Engineer: The target is a DUF6522 family protein from Roseobacteraceae: MKLSLANGQVTVDGADLAPLLAMEPDGLRRKMRDGDVRILSETGEGDDAGRQRVTFWTKQWRVRLTCDAEGVVVKQSRARIGP

The starting nanobody is: QVQLAESGGGLVQPGGSLRLSCSASGGIDRFRYVGWYRQAPGKQRELVASILSANLILTNYADSVKGRFTISRDNVEKRVYLEMNNLKPEDTAVYYCNAFRGGTDYWGQGTQVTVSS

Computed backbone of the complex, before any changes:
């Protein structure tokens, strides 16, 4: 999976992200539009310099993607956090 | 009061390209969520593509246009674009810009796209 990086912005295709959150793409789109998915983007420091990490939260899941400077996902994790 | 305006529609041969543009009174940059929808005669309006600008950018595409259409936002010109390539007769429809904020949908008047030989 590869994220697009441009002008300090990370772009993700909803069709790629939705399965990681156990959702259909249209369902994810609606939840994102309505503000029902929390998102945190972090720039790496120290040992992770040059990387970015993006975290997504729904009621059931926390998903983290770490990408390099080219946007290639080098780490991916999903943890269940609700029923 | 928000008014959306579309432009860039027209008649094109199959395989051709068009770029649609959407602007808003007061600036389209006021909206995190912008979508392009289309409606062909006798059919329900359907989502074509959407762009959400939050801590990251999330794009979504209908399966029928993925790989052919690209949605983008230009913060300098304050416009949202739909770049349409390899157009097919099935893409013929009125295309509408949609913006969503505070539980309210805003719509433009639409622009006709006709793909015919």
């Amino acid at each position: 999976m590869k994220l697009s990086l441009a002008n300090g912005q990370v772009t993700v295709d909803g069709a790629d992200l939705a399965p990681l959150l156990a959702m259909e793409p249209d369902g994810l789109r609606r939840k994102m539009r309505d503000g029902d998915v929390r998102i945190l983007s972090e720039t790496g420091e120290g040992d992770d310099a040059g990387r970015q990490r993006v975290t997504f939260w729904t009621k059931q899941w926390r998903v983290r993607l770490t990408c390099d400077a080219e946007g290639v996902v080098v780490k991916q994790s999903r943890a269940r956090i609700g029923p | 009061q928000v008014q959306l305006a579309e432009s860039g529609g027209g008649l094109v041969q199959p395989g051709g390209s068009l770029r649609l543009s959407c602007s808003a009174s007061g600036g389209i940059d006021r909206f995190r969520y912008v979508g392009w929808y289309r409606q062909a005669p006798g059919k329900q309006r359907e989502l074509v593509a959407s762009i959400l600008s939050a801590n990251l950018i999330l794009t979504n595409y209908a399966d029928s246009v993925k790989g052919r259409f690209t949605i983008s936002r230009d913060n300098v010109e304050k416009r949202v674009y739909l770049e349409m390539n390899n157009l097919k007769p099935e893409d013929t429809a009125v295309y509408y810009c949609n913006a969503f904020r505070g539980g309210t949908d805003y719509w433009g008047q639409g622009t006709q796209v006709t793909v015919s030989s």

How does it sit?

Analyst: Nothing here is measured in a lab; structures and effects alike come from computer prediction. Numbering runs sequentially along each chain, not by an antibody scheme.

The binder's CDR2 lies along a target strand, with Ile57 and Thr59 making backbone hydrogen bonds to target Val10, Val12 and Gly14. Binder Leu52, Leu56 and Leu58 cover a hydrophobic patch including target Val10, Val12, Met32, Ile39 and Phe56, while binder Asn55 hydrogen-bonds to that Ile39's backbone. On a target helix, Arg29 and Arg33 meet binder Tyr33, which hydrogen-bonds to the first; binder Phe100 rests against the second.

Engineer: Take the binder's Ser50 to Phe, Leu52 to Tyr, Leu56 to Arg and Leu58 to Phe.

Analyst: This round is strongly disfavored by the calculation. No reliable pose emerges, so there are no new contacts to read. Three larger rings may crowd the interface, and arginine brings charge where leucine met target Val10, Ile39 and Phe56, but no single cause is isolated.

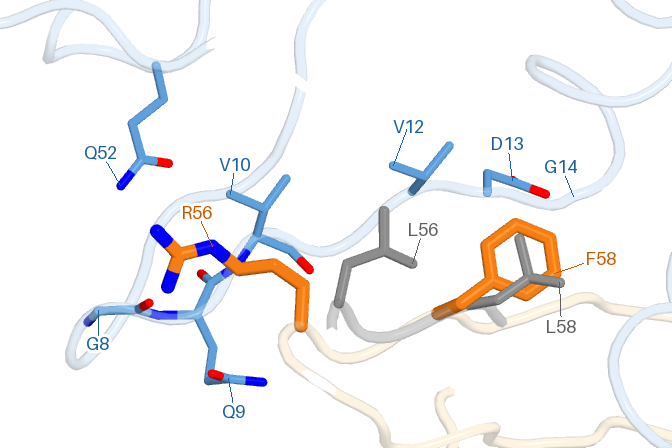
Leu58 to Phe and Leu56 to Arg, overlaid on the earlier pose near target Val10, Val12 and Gly14, with old side chains gray, new ones orange and target residues blue. These views use one predicted model apiece and draw its polar contacts as dashes; the text follows the consensus of the predictions, so the two can differ.

Engineer: What about Tyr33 to Trp, Leu52 to Val, Leu56 to Phe and Ile57 to Pro?

Analyst: That ranks far lower than the incumbent, still the starting design. Tryptophan touches both target arginines but loses the hydrogen bond. Proline, lacking an amide hydrogen, drops the backbone bond to target Val10. The new phenylalanine shifts from target Ile39 and Phe56 toward Leu3, Val12 and Val54, and binder Asn55 loses its bond too. These losses may together outweigh a new salt bridge from binder Asp105 to target Arg33.

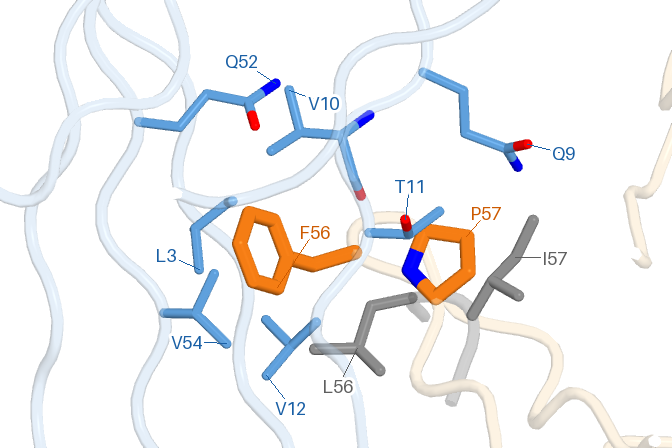
Leu56 to Phe and Ile57 to Pro beside target Leu3, Val10, Val12 and Val54.

Engineer: Leu52 to Val with Phe100 to Ala?

Analyst: The pair underperforms in silico. Valine still meets target Met32, alanine still meets target Arg33, and a few contacts appear elsewhere. Alanine offers the arginine much less surface than a ring does, which could matter, though the two substitutions aren't separated.

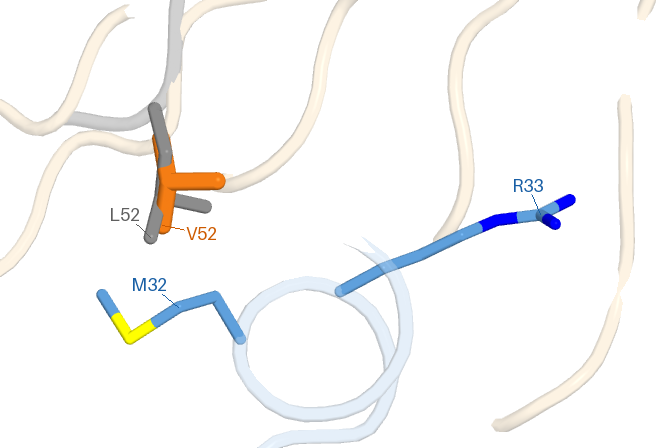
Leu52 to Val beside target Met32 and Arg33.

Engineer: And Tyr33 to Leu alone?

Analyst: It is computed to be highly unfavorable. Leucine keeps target Arg33 but loses both the hydrogen bond and the packing with target Arg29, which binder Asn60 also leaves. In this setting, tyrosine's ring and hydroxyl seem to secure that arginine.

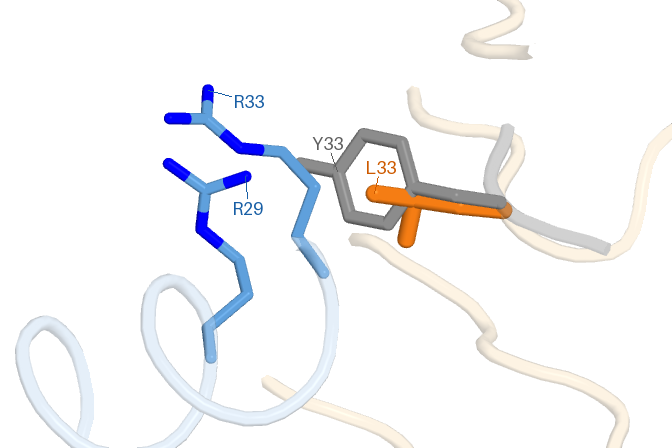
Tyr33 to Leu beside target Arg29 and Arg33.

Engineer: How do Ser50 to Ala, Leu52 to Glu, Ile57 to Pro and Thr59 to Asp fare?

Analyst: They rank far lower, and the prediction settles on no trustworthy arrangement. Glutamate puts charge where leucine touched target Met32, and proline cannot donate a hydrogen bond to the target strand. Either might contribute, as might the other two.

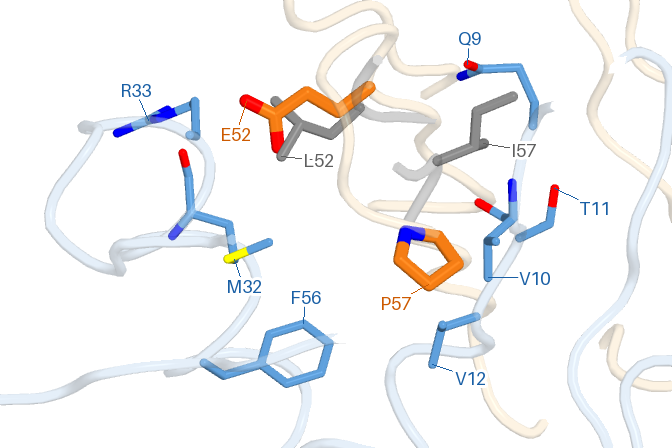
Ile57 to Pro and Leu52 to Glu, overlaid on the earlier pose near target Val10, Val12 and Met32.

Engineer: Leu52 to Pro by itself?

Analyst: The calculation heavily disfavors it, giving no dependable pose. Leucine lay against target Met32; proline restricts the backbone and may distort the CDR2 stretch that supplies so much of the interface.

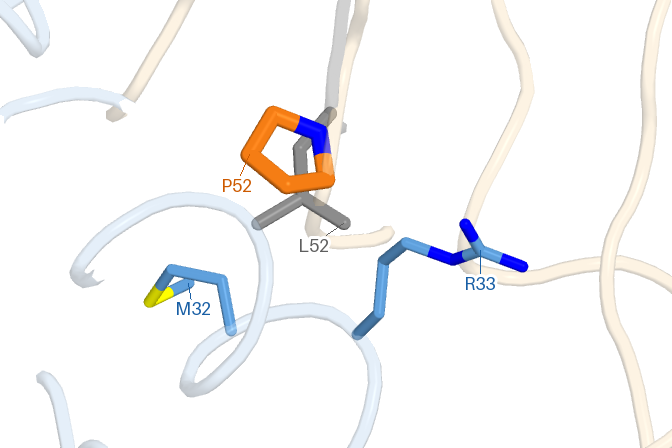
Leu52 to Pro beside target Met32 and Arg33.

Engineer: Leu56 to Val?

Analyst: It ranks higher and becomes the incumbent. Valine keeps leucine's contacts with target Val10, Ile39 and Phe56 and adds target Val54. A compact, beta-branched side chain suits a strand-like backbone and plausibly nestles better in this hydrophobic patch.

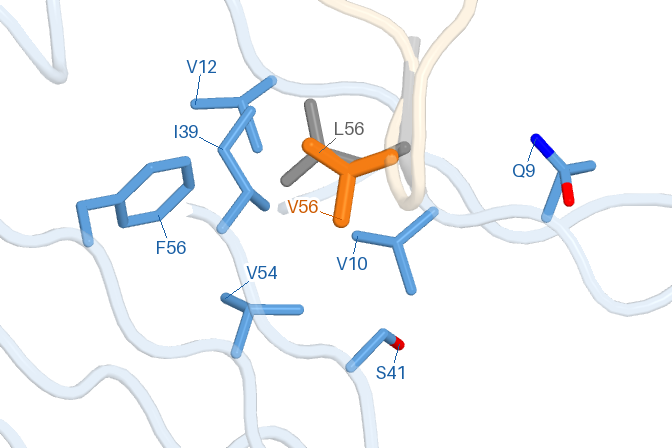
Leu56 to Val among target Val10, Ile39, Val54 and Phe56.

Engineer: On that background, Leu52 to Val and Asn55 to Ala?

Analyst: The combination outperforms the incumbent in silico, so both carry forward. Valine stays on target Met32, and binder Leu58 gains target Leu28. Alanine keeps touching target Ile39 without asparagine's hydrogen bond, so that bond appears dispensable. Neither substitution can take sole credit, but valine's presence here makes Phe100 to Ala the likelier problem in their earlier pairing.

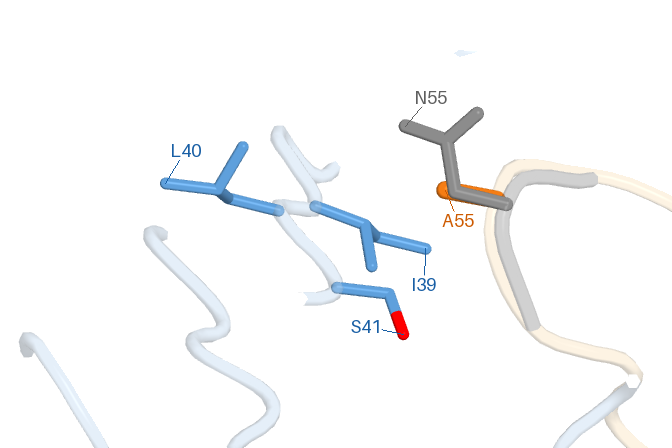
Asn55 to Ala beside target Ile39, Leu40 and Ser41.

Engineer: Now Tyr33 to Gly, Ala55 to Pro, Ile57 to Asp and Thr59 to Ser.

Analyst: The ranking is essentially unchanged, and the incumbent stays. Glycine gives up tyrosine's contacts, but neighboring binder Arg32 now hydrogen-bonds to the backbone of target Met32 and Arg33. The proline's backbone and the aspartate each gain a hydrogen bond to target Gln9. These gains may offset the missing tyrosine. Aspartate and serine also preserve the strand pairing, which runs through the main chain.

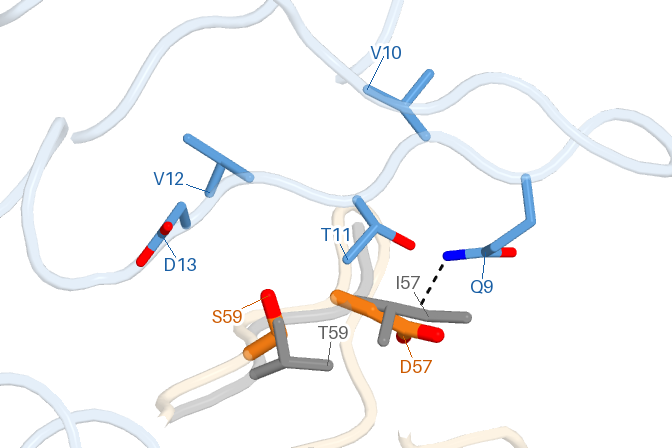
Ile57 to Asp and Thr59 to Ser along target Gln9 through Asp13.

Engineer: Ser50 to Gln, Val52 to Glu, Thr59 to Tyr and Phe100 to Tyr?

Analyst: This set is computed to be very unfavorable and yields no credible pose. Glutamate again replaces a hydrophobic partner of target Met32, which is suggestive, but the three other enlarged side chains could also be responsible.

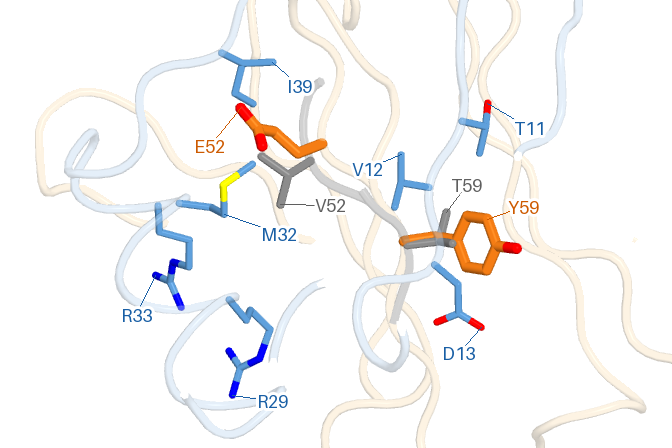
Thr59 to Tyr and Val52 to Glu near target Val12, Asp13 and Met32.

Engineer: What happens with Arg32 to Lys, Ser53 to Thr, Ala54 to Leu and Leu58 to Val?

Analyst: They are favored by the calculation, and all four enter the incumbent. Leucine at 54 rests on target Ile39, which alanine only grazed. Valine at 58 keeps target Met32 while giving up Val12, Gly14 and Leu28, and binder Ser50 settles against target Arg29. The lysine and threonine make no lasting contact. Better coverage of target Ile39 is a plausible explanation, though it isn't tested alone.

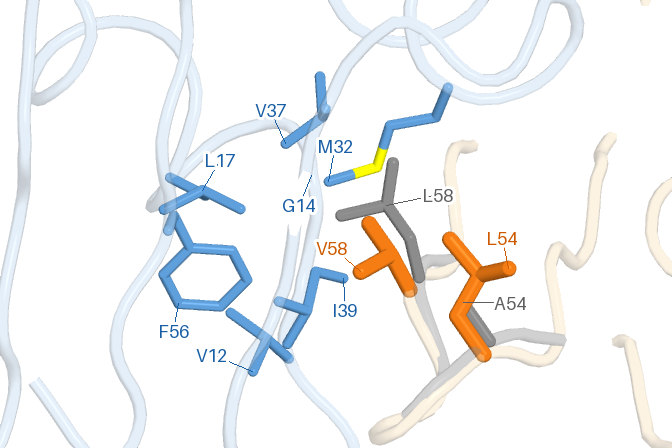
Leu58 to Val and Ala54 to Leu near target Val12, Met32 and Ile39.

Engineer: Val52 to His?

Analyst: It ranks lower. Histidine keeps target Met32 and reaches target Arg33, which also gains a salt bridge from binder Asp105, while binder Ser50 leaves target Arg29. Despite the added contacts, a bulkier, polar ring probably suits the methionine less well than valine does.

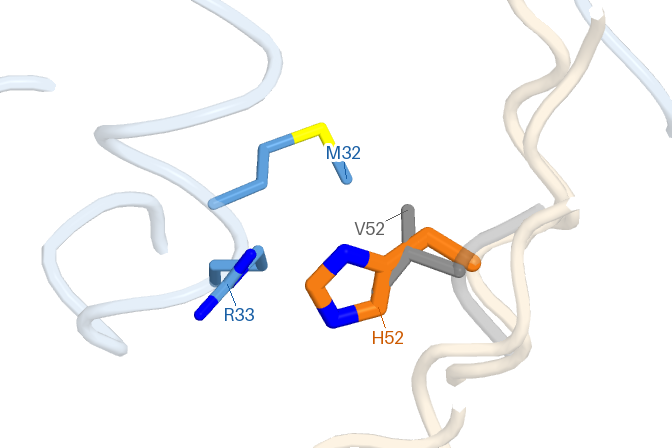
Val52 to His beside target Met32 and Arg33.

Engineer: Val56 to Ile together with Phe100 to Gln?

Analyst: In silico, they underperform. Isoleucine touches the same target residues as valine, and glutamine still meets target Arg33. Binder Val58 gains target Leu17, while Ser50 loses target Arg29. Extra bulk at 56 or the missing ring at 100 could be the cost; the contacts don't decide it.

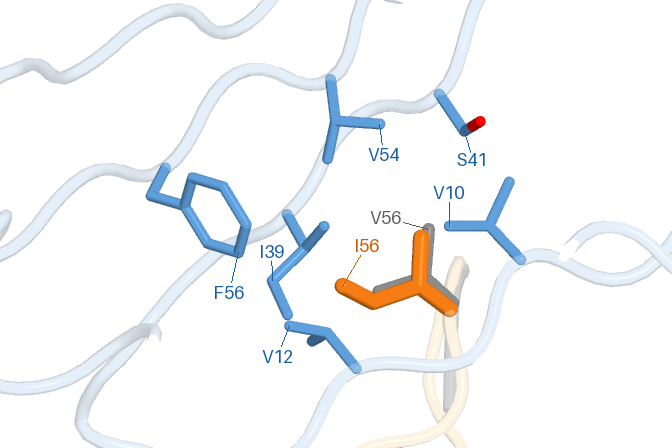
Val56 to Ile among target Val10, Ile39, Val54 and Phe56.

Engineer: Just Val58 to Ile?

Analyst: It ranks about level, so valine stays. Isoleucine adds target Val12 and Phe56 to the Met32 contact, while binder Ser50 slips off target Arg29. The position seems to accept either branched side chain.

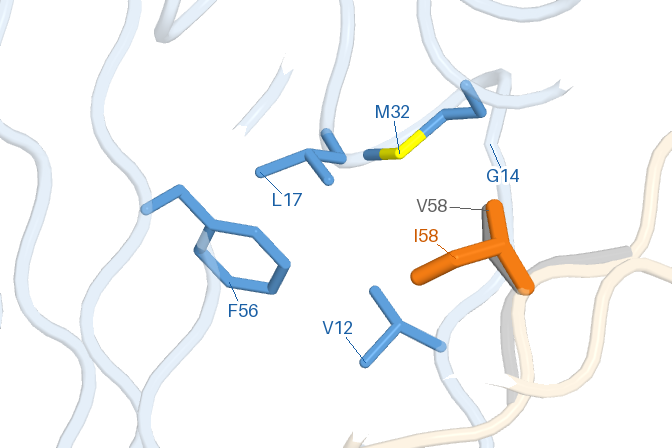
Val58 to Ile near target Val12, Met32 and Phe56.

Engineer: Ala55 to Arg, Val56 to Ile, Val58 to Ile and Gly102 to Asp?

Analyst: The calculation disfavors this round. Arginine only skims target Gln9, Ile39 and Ser41, whereas alanine sat against Ile39. Position 56 keeps its partners, 58 adds target Val12, 102 stays out of steady contact, and binder Ser50 again loses target Arg29. Since isoleucine at 58 is neutral alone, suspicion falls on the others, including the recurring isoleucine at 56.

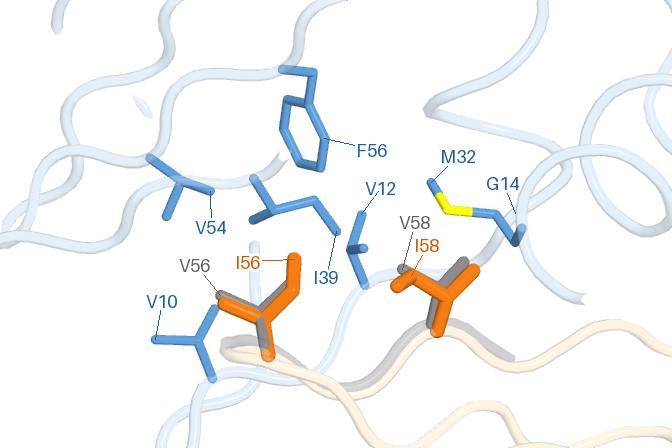
Val56 to Ile and Val58 to Ile near target Val10, Val12, Met32 and Phe56.

Engineer: And Tyr33 to Val with Leu54 to Ser?

Analyst: That is computed to be unfavorable. Valine keeps target Arg33 but loses target Arg29, as do binder Ser50 and Asn60. Serine merely brushes target Ile39, which leucine covered. Both losses may count, and new contacts from binder Val56 and Asp105 apparently don't compensate.

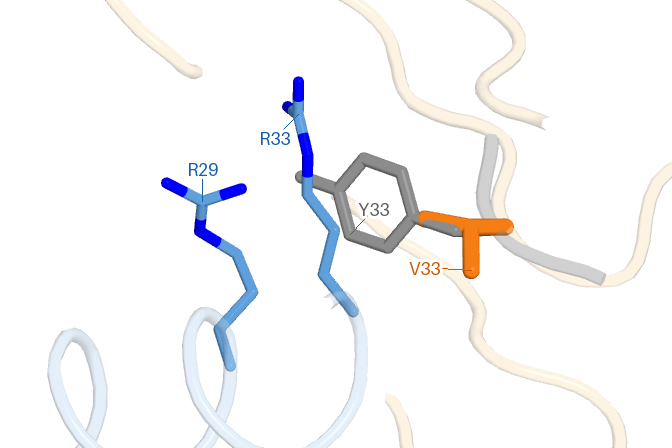
Tyr33 to Val beside target Arg29 and Arg33.

Engineer: Which design comes out best overall?

Analyst: The one carrying Arg32 to Lys, Leu52 to Val, Ser53 to Thr, Ala54 to Leu, Asn55 to Ala, Leu56 to Val and Leu58 to Val. It ranks far higher than the start, with a confidently predicted interface, though real binding is unknown.

Its sequence is: QVQLAESGGGLVQPGGSLRLSCSASGGIDRFKYVGWYRQAPGKQRELVASIVTLAVIVTNYADSVKGRFTISRDNVEKRVYLEMNNLKPEDTAVYYCNAFRGGTDYWGQGTQVTVSS

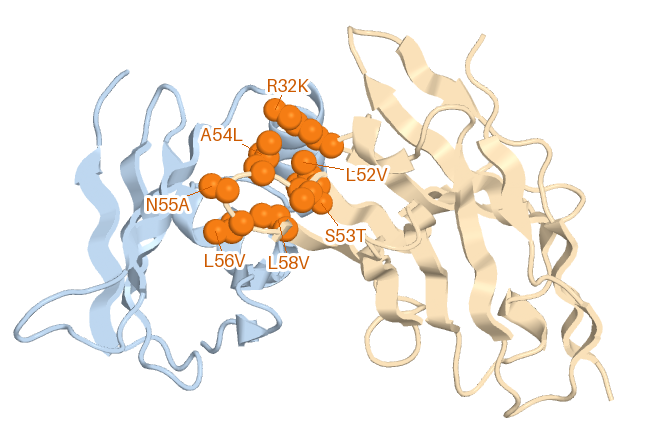
The whole final complex, with the target pale blue, the binder pale orange and side chains that differ from the start as orange spheres.

Engineer: So what does this target want from a binder?

Analyst: The predictions favor a CDR2 that pairs with the target strand through the backbone of binder positions 57 and 59, where side chains can vary somewhat. Beside it, they favor compact hydrophobic residues: valine at 56 against target Val10, Ile39, Val54 and Phe56, and valine at 52 and valine or isoleucine at 58 against target Met32. The best design also covers target Ile39 with Leu54 and Ala55, although those arrive alongside other substitutions.

At the target's helix, they favor binder Tyr33 against Arg29 and Arg33; the only variant that loses it at no cost gains other hydrogen bonds. Keeping binder Phe100 against target Arg33 looks prudent, on less direct evidence.

The calculation argues against proline or histidine at 52 and, from combined substitutions only, proline at 57 and charged or bulky residues at 52 and 56. Extra contacts alone do not reliably improve predicted binding.